The starting design is a nanobody that lies against the helices of a cytosolic protein from Staphylococcus, possibly a single domain of that protein. Binding is judged here from computed structures alone, with nothing measured.

Target sequence: MFTTYKNINELENAYDEERKQLNDAFNQIDELRHQTRKKCEQMYDHFLYLKHKMNYSEDAMIRMTRIIESFDRETNQRIRHHEMKLEDYKDELRREYLKQSDRIEGDE

Starting nanobody, numbered sequentially along its chain: QVQLVESGGGLVQAGGTLKLSCAASGSISSFVRLAWYRQAPGKQRELVASIVDGFLISYADSVKGRFTISKDNAENTLYLRMNSLKPEDTAVYYCKASRIARGRALVYWGQGTQVTVSS

Co-folded model of the target and the binder:
Amino acid sequence: MFTTYKNINELENAYDEERKQLNDAFNQIDELRHQTRKKCEQMYDHFLYLKHKMNYSEDAMIRMTRIIESFDRETNQRIRHHEMKLEDYKDELRREYLKQSDRIEGDE
Amino acid sequence: QVQLVESGGGLVQAGGTLKLSCAASGSISSFVRLAWYRQAPGKQRELVASIVDGFLISYADSVKGRFTISKDNAENTLYLRMNSLKPEDTAVYYCKASRIARGRALVYWGQGTQVTVSS
């Protein structure tokens, strides 16, 4: 349970603090997604350089491509999982804020 | 029901180091947000450092480069390593944890540990 507040200003300050931290976390997730794509592109470019220089077999080519695709798929799946957890948390924080806001305003 | 217990506070000279611990009575890996706050006498409680979703770390500008937040899932403990301590770091330090359980956002606070930095 979100800490029970008796003062609307304290509730709003607490909610704003959590939202600011979540926004920063979402920005860090976006940067992580960008860096993952950049890393995959670098790995593929380096592999193509080595293929031309070292005359790798078609079998080696397939194996290297599978490694890059597996890294891309696994990493993006983990990123999506974290993003979904943060979206759920964001939604539940908003619900708790509204619940406590209504309690404070309806205080009789 | 999760309980958070801070430890590792005390008196230290300026320039010194302390490591705070926050032991959780449940699995720390289930928390979405873990954070350290501090409150000096007569001041509002302020955020010091946080970990979101186990790896997304943020610091207050006043502690960047001096403090390090970390956690140990096996020991269910959140840490704050404080280096190059200054008298203005004197405060009660609190740990805070948030998670979703049964479709609810749940927030827990510890009771705090005193850190006093002498010149």

The binder's CDR1 reaches target Glu18, Gln21 and Tyr89. CDR2 covers a patch formed by target Ala25, Gln28, Ile29, Leu32, His82, Lys85 and Leu86. CDR3 runs along target Tyr89, Glu92, Leu93 and Glu96 and touches Phe2 in the N-terminal loop. Each variant makes one change to the binder and is compared with the best design so far.

What does p.Ile57Leu do in CDR2? The predicted loss is large. Isoleucine only grazes target Gln28, yet with leucine the complex cannot be placed reliably. So light a contact does not explain the result, and the starting design stays.

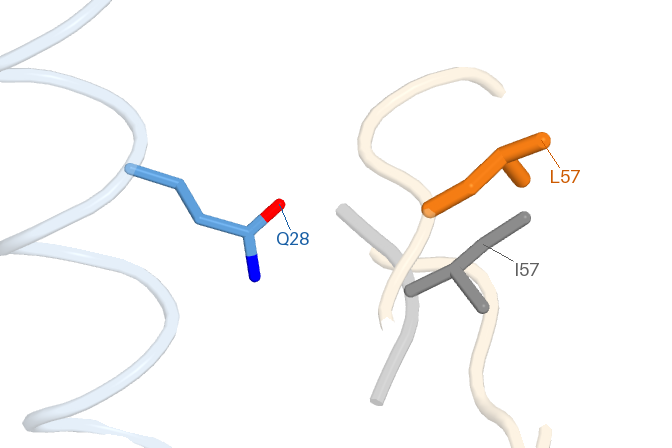
The p.Ile57Leu change beside target Gln28, with the old side chain gray, the new one orange and target residues blue. Each close-up shows one of several predicted models, with close polar atoms joined by dashes; the discussion ignores those that don't recur across predictions.

How does p.Leu106Gly fare in CDR3? It is predicted to bind worse. Leucine brushes target Met1 and Phe2, while the glycine variant has no dependable docked position. Losing the side chain may leave the loop too flexible.

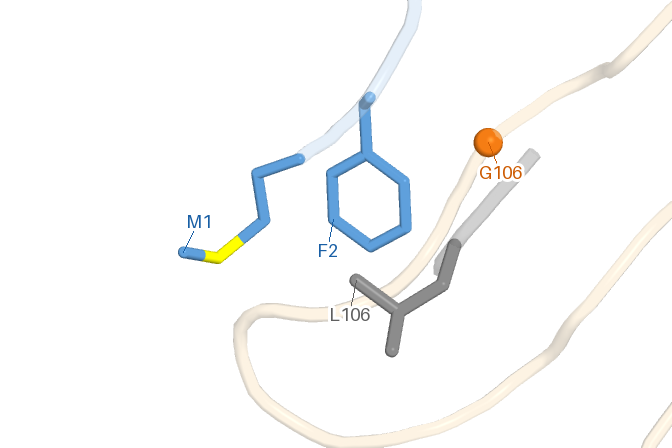
The p.Leu106Gly change with target Met1 and Phe2.

What follows from p.Val32Phe in CDR1? This variant is expected to be a stronger binder and is carried forward. Valine meets only target Tyr89, whereas phenylalanine also reaches Lys85 and Leu86. The ring probably covers more nonpolar surface, outweighing contacts that binder Arg33 and Val52 give up.

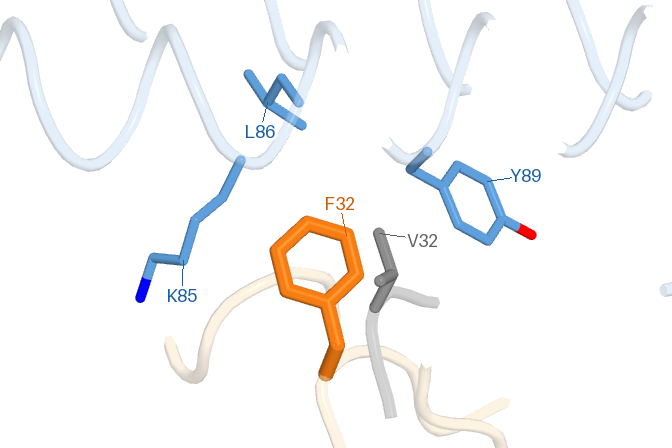
The p.Val32Phe change with target Lys85, Leu86 and Tyr89.

What about p.Ile57Val? Predicted binding is about the same, so isoleucine stays. Both residues hydrogen-bond to target Gln28 through their backbone. Both also branch at the first side-chain carbon, unlike leucine, which may suit the local backbone shape.

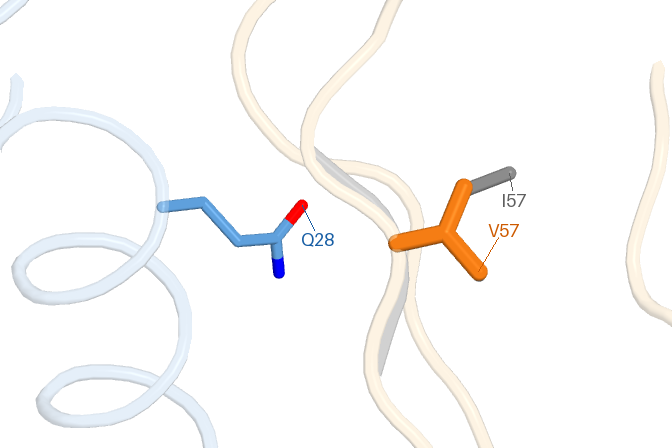
The p.Ile57Val change with target Gln28.

How does CDR2 respond to p.Val52Pro? The predicted effect is strongly negative. Valine makes only glancing contact with target Leu86, but proline leaves the binding arrangement uncertain. Its ring restricts the backbone and removes an amide hydrogen, which could distort CDR2.

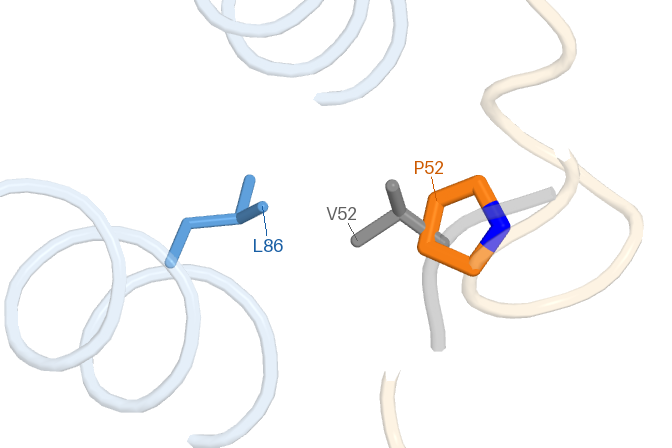
The p.Val52Pro change near target Leu86, with the variant laid onto the earlier design's pose.

What happens with p.Ser58Lys, also in CDR2? It is expected to be a weaker binder. Serine nestles against target Gln21 and Asp24, hydrogen-bonding to Asp24 and the Gln21 backbone. Lysine trades this for a salt bridge with Asp24, the binder shifts, and its Arg33 loses a salt bridge with target Glu18. The new charge pair apparently cannot replace the close fit.

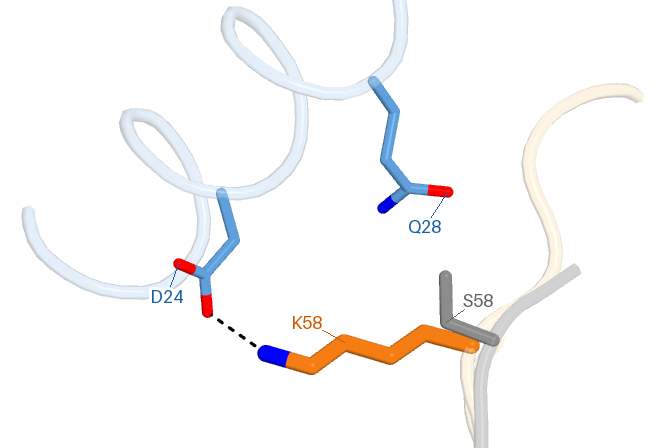
The p.Ser58Lys change with target Asp24 and Gln28, with the old binder laid onto the new pose.

What does p.Ala105Trp do in CDR3? It brings a large predicted gain and becomes the best design so far. Alanine touches only target Glu92. With the binder repositioned, tryptophan lies against target Tyr5, Ala14, Tyr15, Glu18, Leu93 and Glu96, and its backbone hydrogen-bonds to Glu96. The broad ring seems to fill a space between helices that alanine cannot.

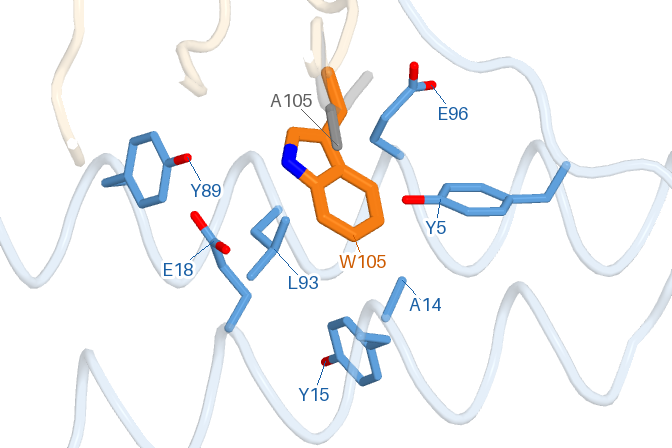
The p.Ala105Trp change among target Tyr5, Ala14, Tyr15, Glu18, Leu93 and Glu96, with the old binder laid onto the new pose.

How does p.Arg33Lys fare in CDR1? It is predicted to bind far worse. Lysine keeps the salt bridge with target Glu18 but replaces arginine's snug contact with Glu18 and Gln21 by a hydrogen bond to Gln21. Binder Ser50 and Ser58 lose their bonds to Gln21, and Trp105 its bond to target Glu96. Positive charge alone seems insufficient here.

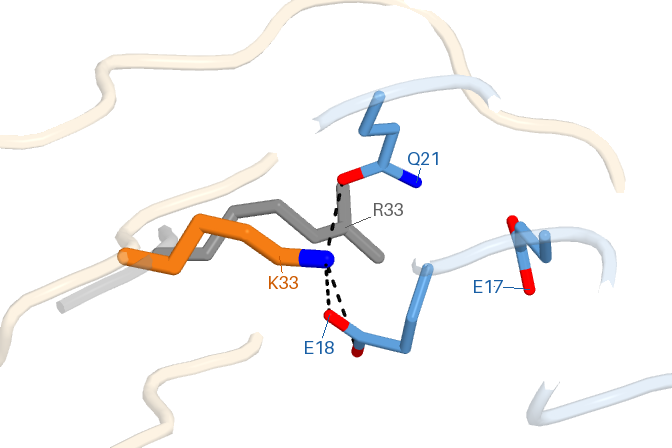
The p.Arg33Lys change with target Glu17, Glu18 and Gln21.

What comes of p.Leu56Tyr in CDR2? The result is a predicted loss. Tyrosine keeps leucine's contacts with target Ala25, Gln28 and Ile29 and adds His82. The contacts do not explain the decline, though a rigid ring with a hydroxyl may suit this largely nonpolar patch less well.

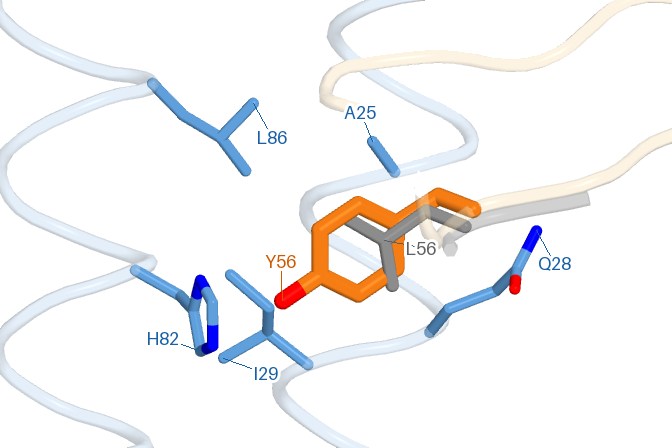
The p.Leu56Tyr change with target Ala25, Gln28, Ile29 and His82.

And p.Val52Leu? This variant is expected to be a much weaker binder. Valine now rests on target Ala25, while leucine meets Gln21 and Leu22 instead. Farther off, binder Trp105, Val107 and Tyr108 lose contacts with target Glu96, Thr3 and Phe2, respectively. Together with proline, this suggests a position sensitive to both size and backbone shape.

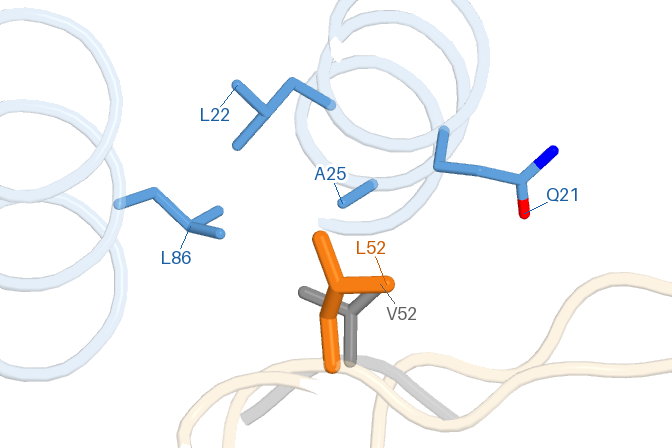
The p.Val52Leu change with target Gln21, Leu22 and Ala25.

What is the effect of p.Phe32Tyr? Predicted binding hardly moves, and phenylalanine is kept. Tyrosine holds the same contacts with target Lys85, Leu86 and Tyr89 and adds a hydrogen bond to the Leu86 backbone. The shared ring probably does the useful work.

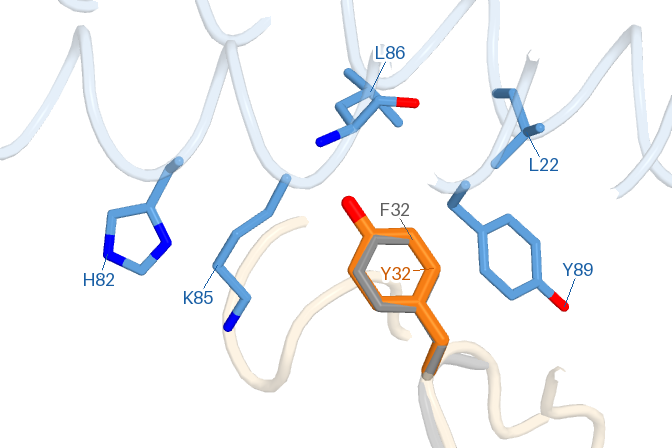
The p.Phe32Tyr change with target Lys85, Leu86 and Tyr89.

How does p.Asp53Gly turn out in CDR2? There is a large predicted loss. Aspartate hydrogen-bonds to target His82 and forms a salt bridge with Lys85, whereas glycine makes no lasting contact. Lost interactions and a looser loop could both contribute, and this variant cannot separate them.

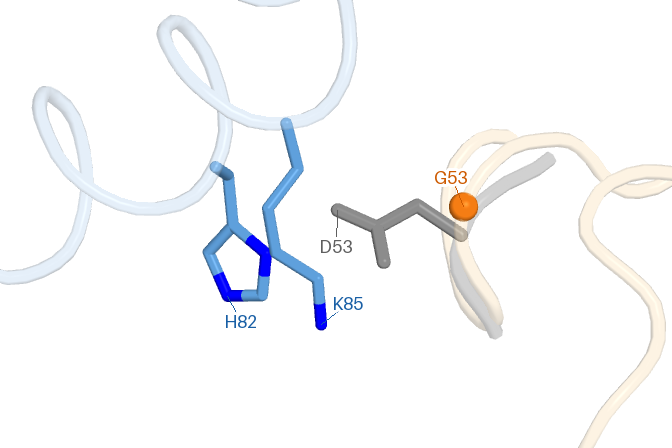
The p.Asp53Gly change with target His82 and Lys85.

What does p.Arg104Val do in CDR3? The predicted effect is neutral, so arginine remains. In the best design so far it only skims target Phe2 and Glu96, and valine still skims Glu96. Neither length nor charge appears important at this edge.

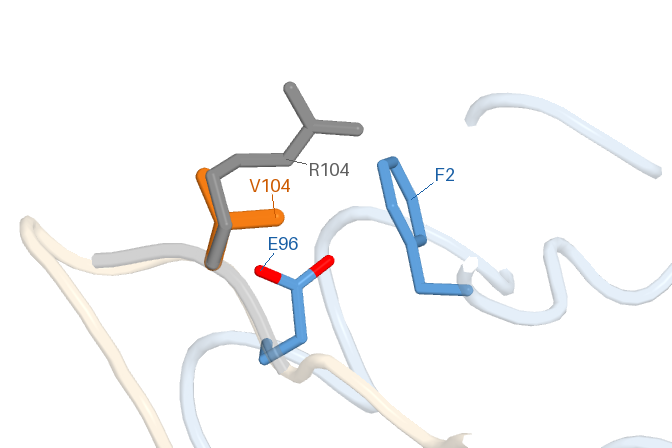
The p.Arg104Val change with target Phe2 and Glu96.

What follows from p.Arg33Thr? The variant is predicted to bind better and is carried forward. Threonine gives up the salt bridge with target Glu18, but hydrogen-bonds to Gln21 and touches Tyr89. In the binder's framework, Tyr37 now bonds to target Gln21 and Arg45 pairs with Glu17, although CDR2 loses some hydrogen bonds. A short side chain may let the framework settle closer than arginine or lysine allows.

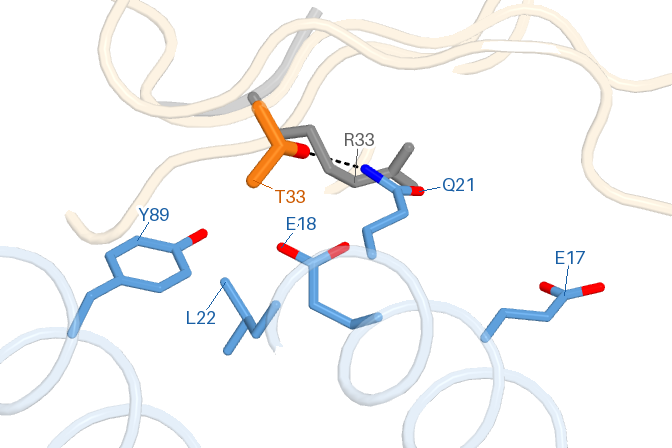
The p.Arg33Thr change with target Glu17, Glu18, Gln21 and Tyr89.

What about p.Tyr108Leu at the end of CDR3? It is expected to bind about equally well and is not adopted. Tyrosine leans on target Met1 and Phe2, while leucine has no persistent partner. Binder Gln1 and Arg104 pick up those residues, perhaps compensating.

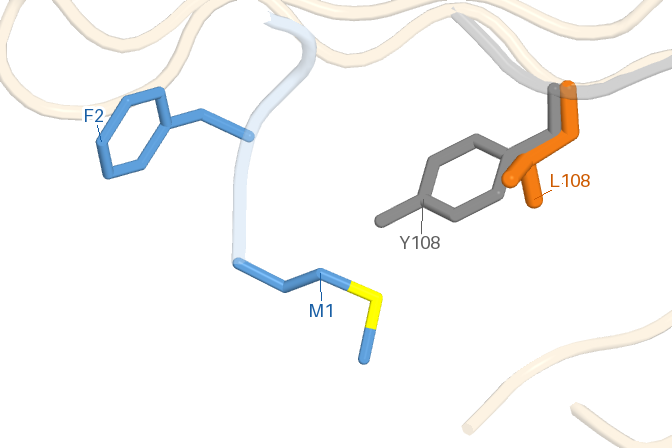
The p.Tyr108Leu change with target Met1 and Phe2.

How does p.Phe55Tyr fare in CDR2? No real gain or loss is predicted, and phenylalanine stays. Both rings sit against target Leu32 and His82, and tyrosine also reaches Arg78. The hydroxyl seems to be accommodated without adding much.

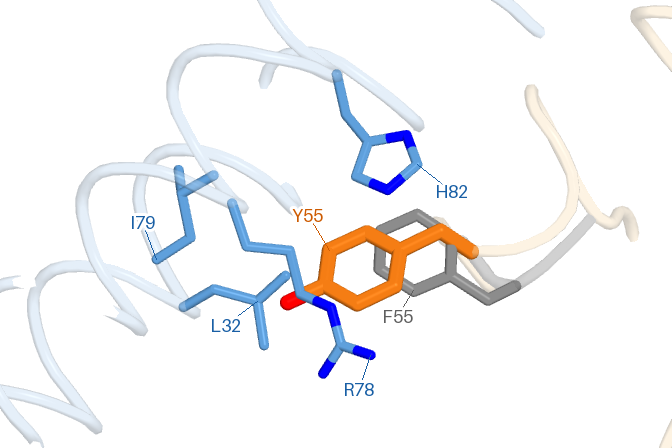
The p.Phe55Tyr change with target Leu32, Arg78 and His82.

What happens with p.Asp53Thr? Predicted binding holds steady, so aspartate is retained. Threonine loses the salt bridge with target Lys85 but still touches and hydrogen-bonds to His82. Set beside glycine, this suggests that a side chain engaging His82 matters more than negative charge.

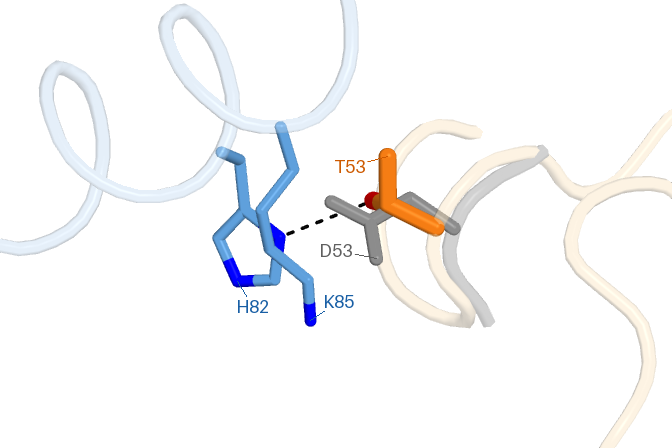
The p.Asp53Thr change with target His82 and Lys85.

What comes of p.Leu106Val? The predicted effect is negligible, and leucine stays. Both residues contact target Phe2, while the backbone bond to target Thr3 passes from binder Val107 to Trp105. Given the earlier glycine result, a modest nonpolar side chain seems to be enough.

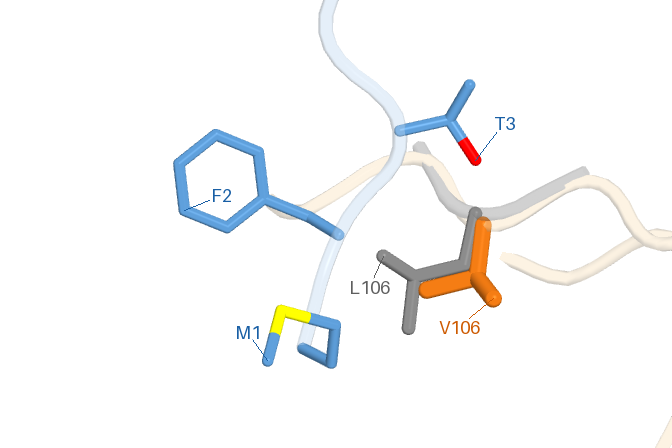
The p.Leu106Val change with target Met1, Phe2 and Thr3.

How does p.Tyr108Asn turn out? Predicted binding is essentially unchanged, and tyrosine is kept. Like leucine, asparagine drops the contacts with target Met1 and Phe2, and binder Arg104 moves onto Phe2. With both a polar and a nonpolar replacement tolerated, the ring appears dispensable.

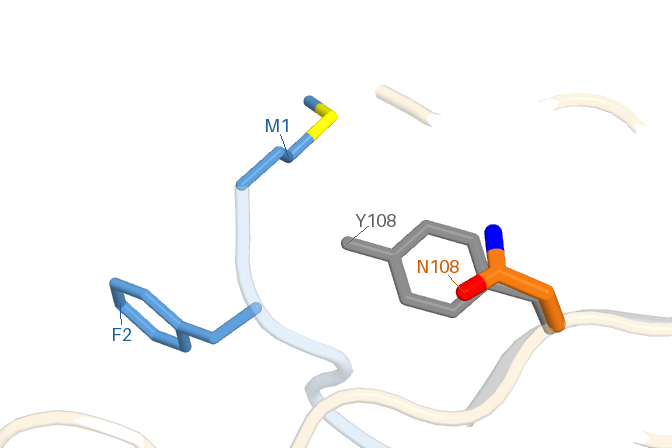
The p.Tyr108Asn change with target Met1 and Phe2.

The best design overall carries p.Val32Phe, p.Ala105Trp and p.Arg33Thr. It is predicted to bind far better than the starting nanobody, and its interface is modelled with confidence.

Final sequence: QVQLVESGGGLVQAGGTLKLSCAASGSISSFFTLAWYRQAPGKQRELVASIVDGFLISYADSVKGRFTISKDNAENTLYLRMNSLKPEDTAVYYCKASRIARGRWLVYWGQGTQVTVSS

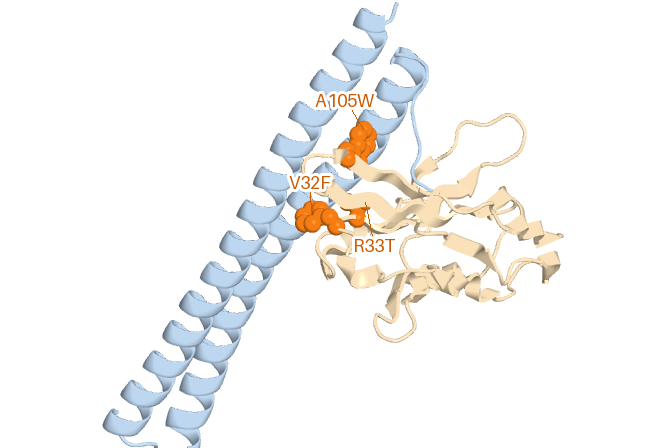
The whole final complex, with the target pale blue, the binder pale orange and side chains that differ from the start as orange spheres.

Against this target, the predictions favor rings at two binder positions: tryptophan at 105, spanning target Ala14, Tyr15, Glu18, Leu93 and Glu96, and phenylalanine or tyrosine at 32, against target Lys85, Leu86 and Tyr89. At binder position 33 they favor a short, polar threonine facing target Gln21, with the framework engaging Gln21 and Glu17.

In the binder's CDR2, they favor valine at 52 and leucine at 56 over target Ala25, a small hydrogen-bonding side chain at 53 for target His82, isoleucine or valine at 57, and serine at 58 by target Asp24. Either ring tested serves at binder position 55, and leucine or valine at 106, while 104 and 108 look permissive.

The predictions argue against lysine at binder positions 33 and 58, glycine at 53 and 106, proline or leucine at 52, tyrosine at 56 and leucine at 57. Overall, they favor side chains that fit the helical surface closely over added salt bridges.